The target is a RelE/ParE family toxin from a type II toxin-antitoxin system of Maricaulis, and the sequence shown may be just one domain of it. The binder is a nanobody (VHH), numbered sequentially rather than by an antibody scheme.

Target sequence: MSRPLVQQKAADADLLAAVDYYVLEAGEPVALRFVEAFGAACNHIAEWPETGSSRFGADLGLPGLRHWRIEGFPYAVFYIAHADQIDIWRVLHLGSDIPAWMIDP

Starting nanobody: QVQLQESGGGLVQPGGSLRLSCAASGSTSSFLIMGWYRQAPGKQRELVAAITSGGTPLYADSVKGRFTISRDNAKNTVYLQMNSLKPEDTAVYYCTALSSEYLRQYWGQGTQVTVSS

Co-folded model of the target and the binder:
């Protein structure tokens, strides 16, 4: 049984900012593909939360922090899986300063 | 618990117009993204339009300039105005919504759109 995903307000803002970015820089069809890929990533996290990379967790002092890449885009969904829910923390560009965004969003 | 109900499909001639509606019930949460997929027989489902909670519309190349998506956040309702319809637009159209509460994609039952002379 998949756990409910609980999205933080920062992750909502991250998603909407990324959509606006692609609309401006690549056009609406690319932004639409981004939205579709984001949904697929969330579906994957809901079903297979333990498959995400834990690369940043130890360095940030955030045990359990994982991320799953949004296929076809340089963005990832950052989350923590708890026993009873999955917290979606951020949606960040992988070329950005991930530690800076996690510490001082 | 979230249920999506489409309406507005039907039979039209090429060059005609239809307006689809989709109302969400069973939740008071806002949806981050609402949109429309379509599926023609023997084809994969295609996301043709989406709109964010902030009102930013997004279109596939195949419908840009002909379709207009809009939403009424107070009613949790999304609309698709389809103009200059072509036989290639013939499909079952499914409403979809991405809930912020559960980050889950919900689907309607579909409404048939047929463009034929």
């Amino acid at each position: 049984m998949s756990r409910p995903l609980v999205q933080q307000k920062a992750a909502d803002a991250d998603l909407l900012a990324a959509v606006d970015y692609y609309v401006l820089e690549a056009g609406e069809p690319v932004a639409l593909r981004f939205v579709e890929a984001f949904g697929a990533a969330c579906n994957h996290i809901a079903e297979w939360p333990e498959t995400g990379s834990s690369r940043f967790g130890a360095d940030l002092g955030l045990p359990g922090l994982r991320h799953w890449r949004i296929e076809g885009f340089p963005y990832a969904v950052f989350y923590i899986a708890h026993a009873d829910q999955i917290d979606i923390w951020r949606v960040l560009h992988l070329g950005s300063d991930i530690p800076a965004w996690m510490i001082d969003p | 618990q979230v249920q999506l109900q489409e309406s507005g499909g039907g039979l039209v001639q090429p060059g005609g117009s239809l307006r689809l509606s989709c109302a969400a019930s069973g939740s008071t949460s806002s949806f981050l993204i609402m949109g429309w997929y379509r599926q023609a027989p023997g084809k994969q489902r295609e996301l043709v339009a989406a709109i964010t909670s902030g009102g930013t519309p997004l279109y596939a190349d195949s419908v840009k300039g002909r379709f207009t998506i809009s939403r009424d956040n107070a009613k949790n309702t999304v609309y698709l105005q389809m103009n200059s319809l072509k036989p290639e637009d013939t499909a079952v159209y499914y409403c979809t919504a991405l809930s912020s509460e559960y980050l889950r994609q919900y689907w309607g039952q579909g409404t048939q759109v047929t463009v034929s002379s």

The site is mostly helical. It combines a hydrophobic surface (the target's Leu15, Leu16, Val19, Val23, Leu32, Val35, Phe38, Cys42 and, on a strand, Ile88) with the acidic Asp12, Asp20, Glu28 and Glu36. All structures and outcomes here come from computation, not from experimental measurement.

## Candidate 1: Leu103Gly

The binder's Leu103, in CDR3, rests against the target's Leu5, Gln7, Phe38, Cys42 and Ile88. With glycine there, predicted affinity is essentially unchanged, and the starting design stays. Gly103 only grazes the target's Leu5, Asn43 and Ala46, while the binder's Ile33 picks up target Leu15. Leucine may contribute less here than its many neighbors suggest.

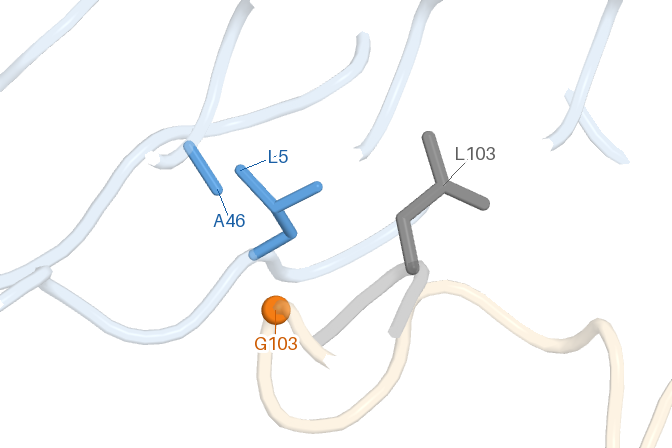
Leu103Gly near target Leu5 and Ala46, with the old binder laid onto the new pose, the old side chain gray, the new residue orange and target residues blue. Here and below, any dashes link polar atoms that lie close in one sampled model; the text goes by what most predictions agree on, which may be fewer bonds.

## Candidate 2: Leu58Phe and Tyr102Ser

Leu58 in CDR2 nestles among the target's Val19, Ala31 and Leu32, and Tyr102 in CDR3 touches target Pro4. The pair gives a large predicted loss, with no reliable binding pose. A phenyl ring may be too bulky at 58, but the two effects cannot be separated.

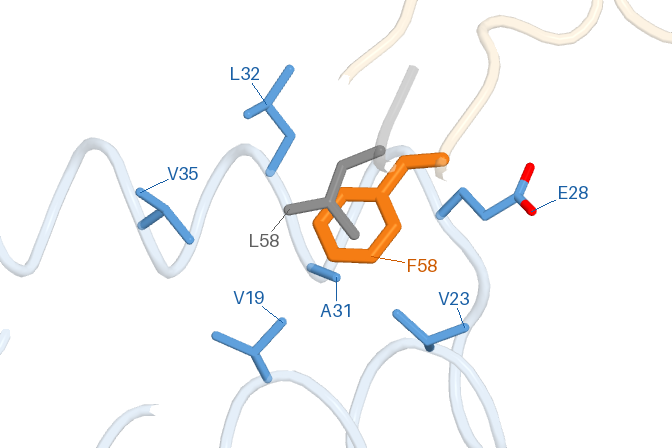
Leu58Phe with target Val19, Ala31 and Leu32.

## Candidate 3: Leu58Ile and Leu103Phe

Both leucines change, one from the target's Val19 patch and one from beside its Phe38 and Cys42. Predicted affinity decreases. Ile58 loses Val19 and meets Val23 and Glu28. Phe103 adds target Ala11, Asp12 and a backbone hydrogen bond to Gln7, which apparently do not make up for the disturbance.

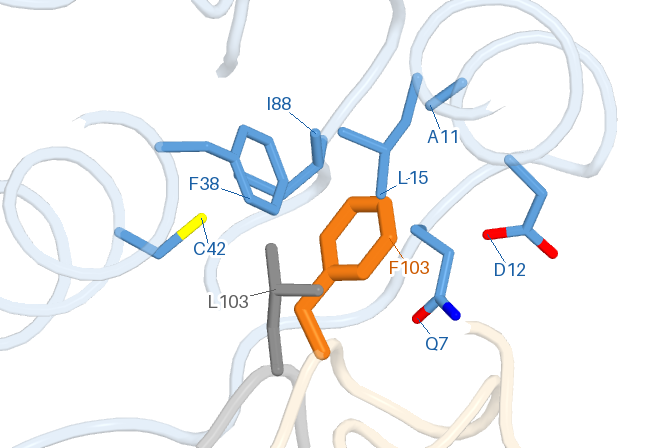
Leu103Phe with target Gln7, Ala11, Asp12, Phe38 and Cys42.

## Candidate 4: Leu58Arg and Leu103Phe

The same two leucines, both in largely hydrophobic surroundings, become arginine and phenylalanine. This is predicted to destabilize the complex severely, and no dependable pose emerges. Burying a charge against target Val19 and Leu32 is a plausible cause, though Phe103 may contribute.

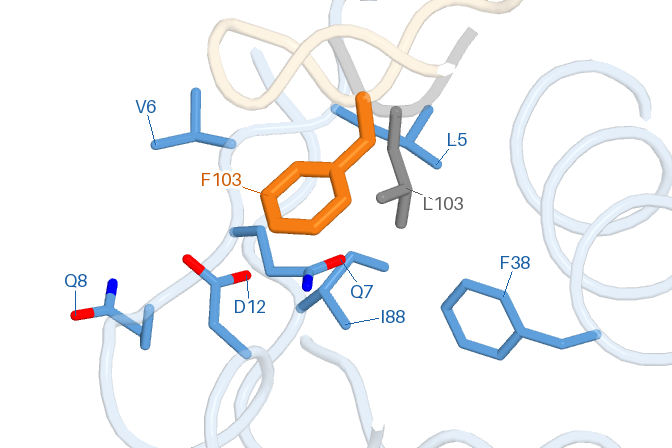
Leu103Phe, with the variant laid onto the earlier design's pose, near target Leu5, Gln7, Phe38 and Ile88.

## Candidate 5: Leu58Ile and Leu103Pro

Isoleucine replaces the leucine touching target Val19, and proline the one touching Phe38 and Ile88. Predicted affinity is far lower, and the binder cannot be placed with confidence. Proline restricts the backbone and could distort CDR3, adding to any cost at 58.

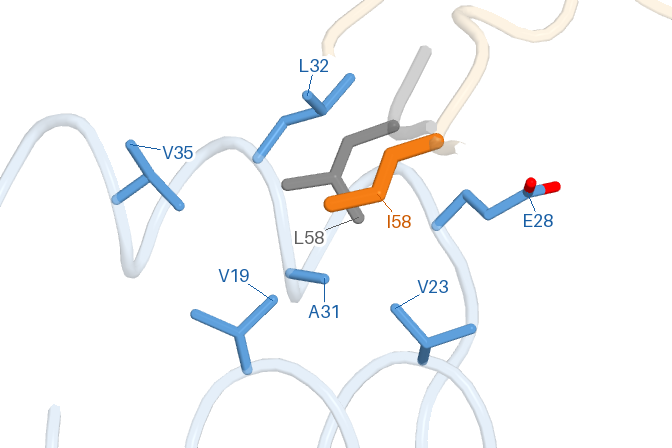
Leu58Ile with target Val19, Val23, Ala31 and Leu32.

## Candidate 6: Thr56Ser

Thr56 in CDR2 hydrogen-bonds to the target's Asp20. Removing its methyl group is predicted to weaken binding greatly, leaving no trustworthy pose. Serine keeps the hydroxyl, so the starting contacts do not explain this. Perhaps threonine's extra bulk helps steady the loop.

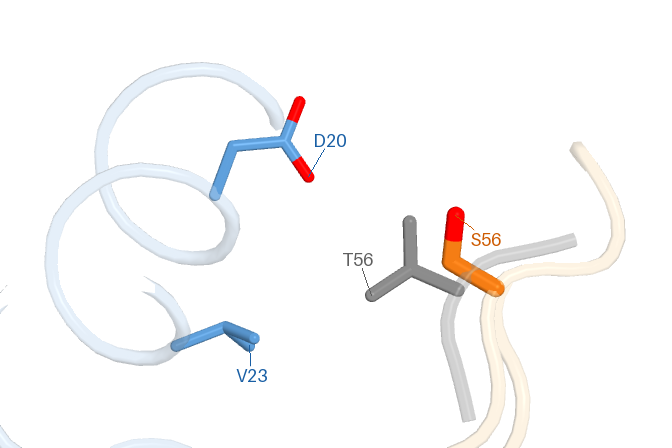
Thr56Ser with target Asp20 and Val23.

## Candidate 7: Gly54Arg and Thr56Arg

In CDR2, Gly54 has no consistent target contact, while Thr56 has its hydrogen bond to Asp20. With two arginines, predicted affinity increases, making this the best design so far, and both are carried forward.

Arg54 lies against target Leu16, and Arg56 forms a salt bridge with Asp20 while touching Val23. Arginine probably suits this edge because its long stem covers hydrophobic surface and its charged tip complements an acid. Neither mutation is tested alone, so they share the credit.

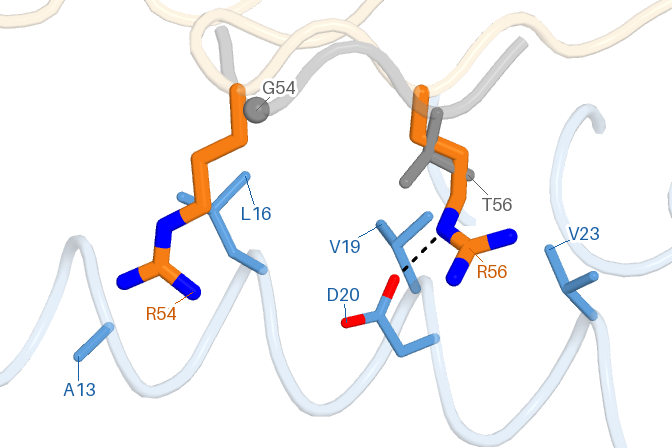
Gly54Arg and Thr56Arg with target Leu16, Asp20 and Val23.

## Candidate 8: Leu98Phe

Leu98 in CDR3 contacts the target's Phe38. Phenylalanine brings a predicted gain and joins the two arginines in the best design so far.

The ring reaches both Phe38 and Cys42, likely filling hydrophobic space that leucine leaves open. The loop also adjusts: Ser100 hydrogen-bonds to target Asp12, Leu103 trades Phe38 for Ile45, and Tyr102 leaves Pro4.

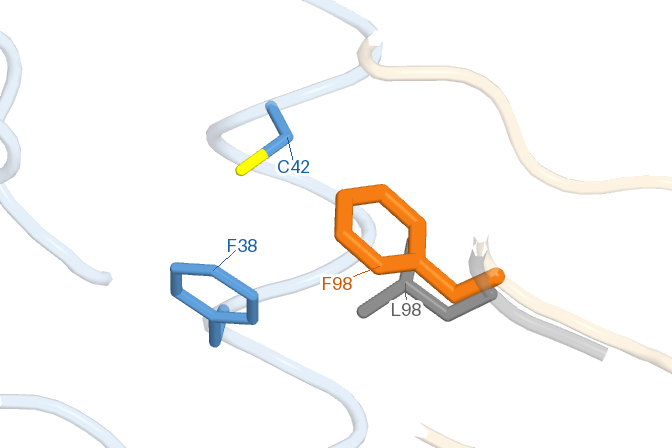
Leu98Phe with target Phe38 and Cys42.

## Candidate 9: Leu58Ile and Gln105Phe

Leu58 still sits by target Val19, Ala31 and Leu32, while Gln105 in CDR3 only brushes Gly39 and Asn43. Predicted affinity decreases sharply. Phe105 finds target Val35 and Gly39, but Ile58 loses Val19 and Ala31, and Phe98 loses Cys42. The new ring seems not to offset the packing lost.

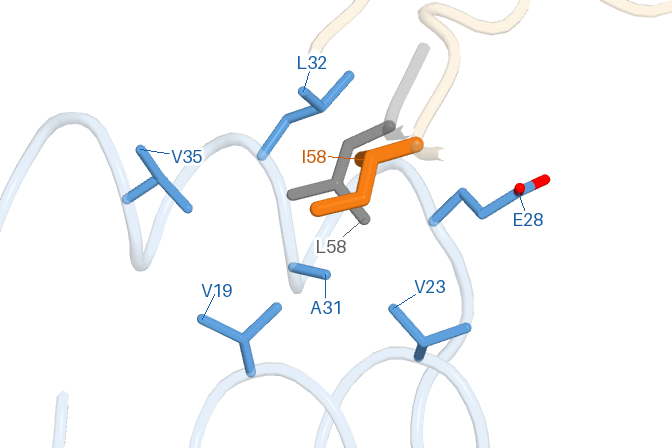
Leu58Ile with target Val19, Val23, Glu28 and Ala31.

## Candidate 10: Leu58Ile and Leu103Gly

Leu58 has the same partners, and Leu103 now lies against the target's Cys42, Ile45, Ala46, Ile86 and Ile88. The result is a large predicted loss. Ile58 again leaves Val19, Gly103 hardly reaches the target, and the binder's Leu32 loses target Leu15 and Leu16. Glycine was tolerated in the starting design, so suspicion falls mainly on Ile58.

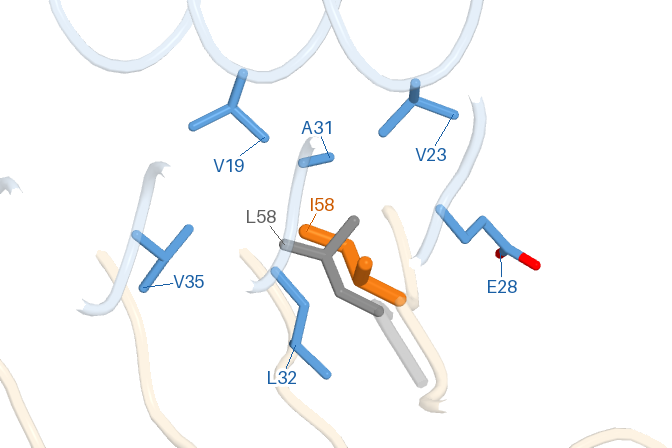
Leu58Ile with target Val19, Val23, Ala31 and Leu32.

## Candidate 11: Tyr59Asn and Leu103Ile

Tyr59 in CDR2 skims the target's Glu28, Pro29 and Leu32, and Leu103 occupies the patch around Cys42 and Ile88. Predicted affinity stays about level, so neither mutation is kept.

Asn59 hydrogen-bonds to Glu28 through both side chain and backbone, and Ile103 makes a backbone hydrogen bond with target Leu5. Meanwhile, Phe98 loses Phe38 and Cys42, so gains and losses may cancel.

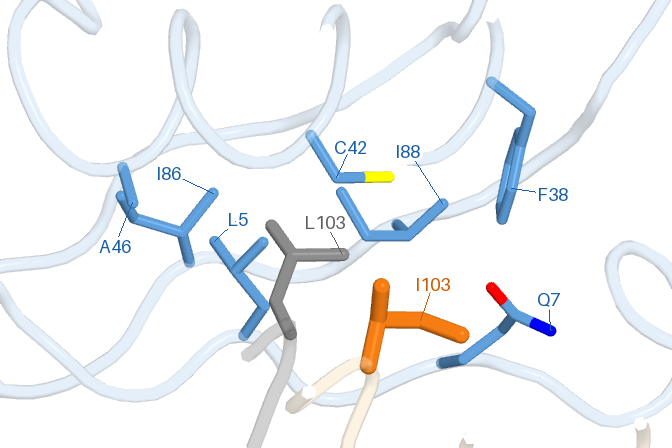
Leu103Ile with target Leu5, Gln7, Phe38 and Cys42.

## Candidate 12: Pro57Phe and Leu103Phe

Pro57 in CDR2 has only a glancing contact with target Glu28, while Leu103 spans Cys42, Ile88 and their neighbors. Predicted affinity is lower. Phe57 finds no new partner, Phe103 keeps only Cys42, and the binder's Tyr37 loses its hydrogen bond to target Glu36. The ring at 103 may fit poorly, or losing proline may loosen CDR2.

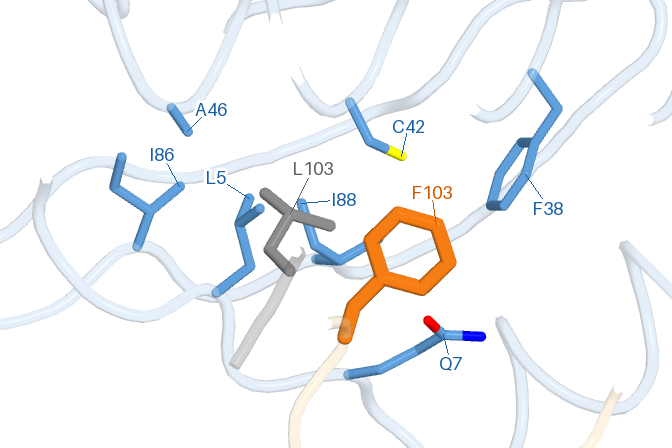
Leu103Phe with target Cys42, Ala46, Ile86 and Ile88.

## Candidate 13: Leu58Ile

Here the leucine touching target Val19, Ala31 and Leu32 is changed by itself. The swap is predicted to weaken binding substantially. Ile58 keeps Ala31 and Leu32 but exchanges Val19 for Val23 and Glu28.

Isoleucine is the same size as leucine but branches closer to the backbone, so shape probably matters here as well as hydrophobicity. This mutation alone could account for the losses in candidates 9 and 10.

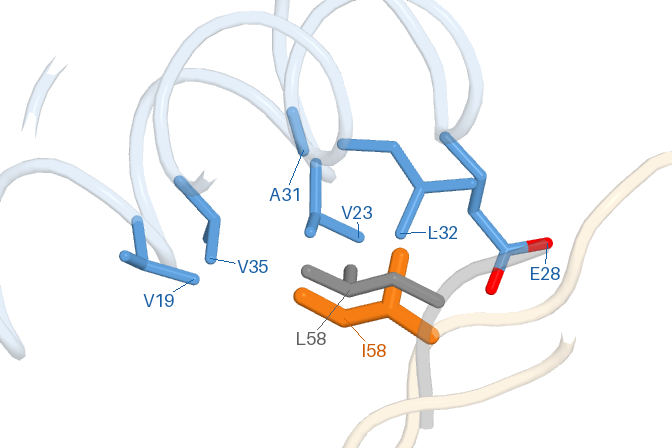
Leu58Ile with target Val19, Val23, Glu28, Ala31 and Leu32.

## Candidate 14: Tyr59His and Tyr102Asn

Tyr59 makes only light contact around target Glu28, and Tyr102 no longer has a steady partner. The pair is predicted to stabilize the complex, and both mutations enter the best design so far.

His59 hydrogen-bonds to Glu28 through side chain and backbone, while the binder's Lys64 gives up a salt bridge to that acid. Asn102 has no steady contact either. Histidine is the more obvious explanation, but it is not isolated, and Asn59 made similar bonds without a net predicted gain.

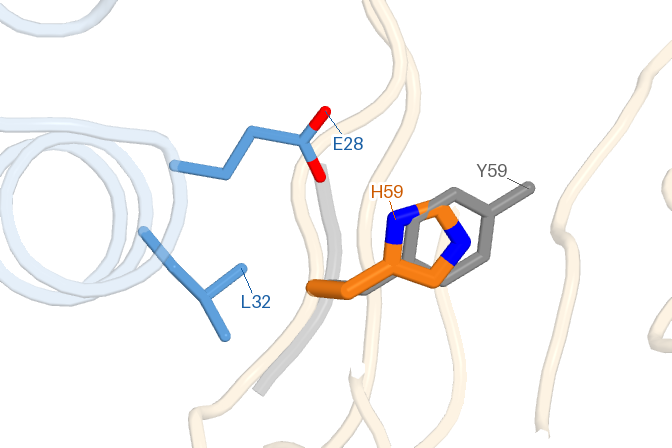
Tyr59His with target Glu28 and Leu32.

## Candidate 15: His59Leu and Phe98Tyr

His59 bonds to the target's Glu28, and Phe98 covers its Phe38 and Cys42. Changing both produces a predicted loss. Leu59 retains only the backbone hydrogen bond, and Tyr98 has no stable target contact. Either could be responsible: leucine lacks a polar side chain, and tyrosine's hydroxyl may be unwelcome on a hydrophobic patch.

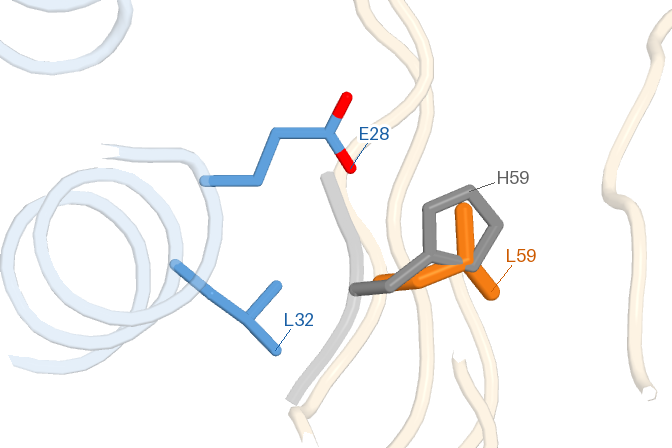
His59Leu with target Glu28 and Leu32.

## Candidate 16: Pro57Ala and Phe98Leu

Pro57 sits at the fringe of target Glu28, and Phe98, against Phe38 and Cys42, returns to leucine. Predicted affinity decreases. Ala57 remains peripheral, while Leu98 keeps Phe38 but loses Cys42. This mirrors candidate 8 and points to the lost ring, although alanine may also play a part.

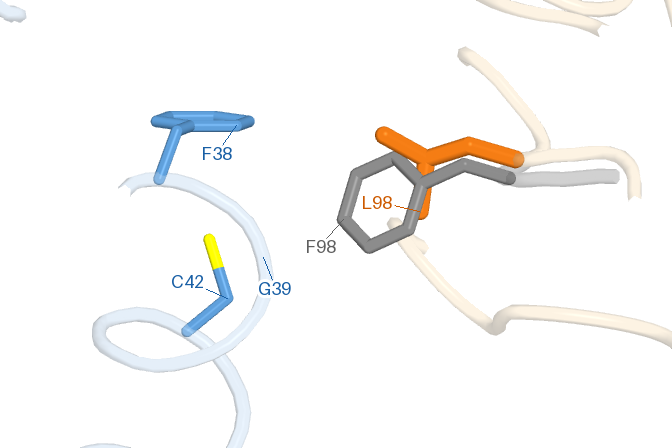
Phe98Leu with target Phe38, Gly39 and Cys42.

## The overall best design

Candidate 14 is the overall best, carrying Gly54Arg, Thr56Arg, Tyr59His, Leu98Phe and Tyr102Asn. Its predicted affinity is far higher than that of the starting nanobody, and its interface is modelled with confidence.

Final sequence: QVQLQESGGGLVQPGGSLRLSCAASGSTSSFLIMGWYRQAPGKQRELVAAITSRGRPLHADSVKGRFTISRDNAKNTVYLQMNSLKPEDTAVYYCTAFSSENLRQYWGQGTQVTVSS

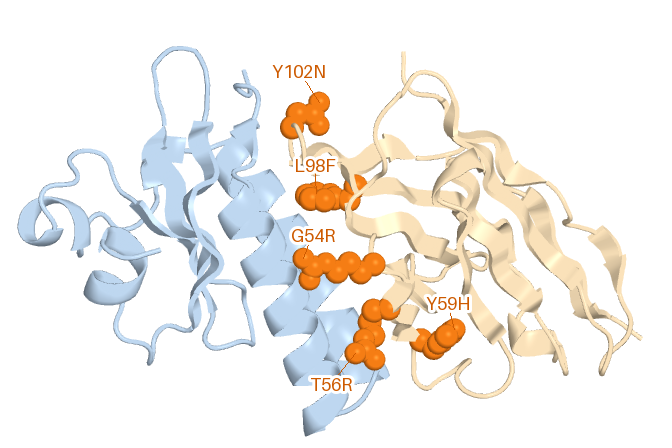
The whole final complex, with the target pale blue, the binder pale orange and side chains that differ from the start as orange spheres.

## What this target wants from a binder

The predictions favor well-fitted hydrophobic side chains at two positions: leucine at binder position 58, against target Val19, Ala31, Leu32 and Val35, and phenylalanine at 98, against Phe38 and Cys42. Near the acids, they favor arginines at 54 and 56 as a pair, covering Leu16 and Val23 and forming a salt bridge to Asp20. They also favor histidine at 59, bonding to Glu28, although its benefit is seen only together with Asn102.

The binder's Leu32, Ile33, Tyr37, Leu47, Thr52 and Asp61 supply further contacts but are never varied. Position 103 appears more forgiving, since glycine is neutral in the starting design, though phenylalanine and proline occur there only in pairs with predicted losses.

The clearest things to avoid are isoleucine at 58 and serine at 56, each predicted to be very costly alone. With less certainty, the predictions also disfavor phenylalanine or arginine at 58, replacing Pro57, leucine at 59 and tyrosine at 98.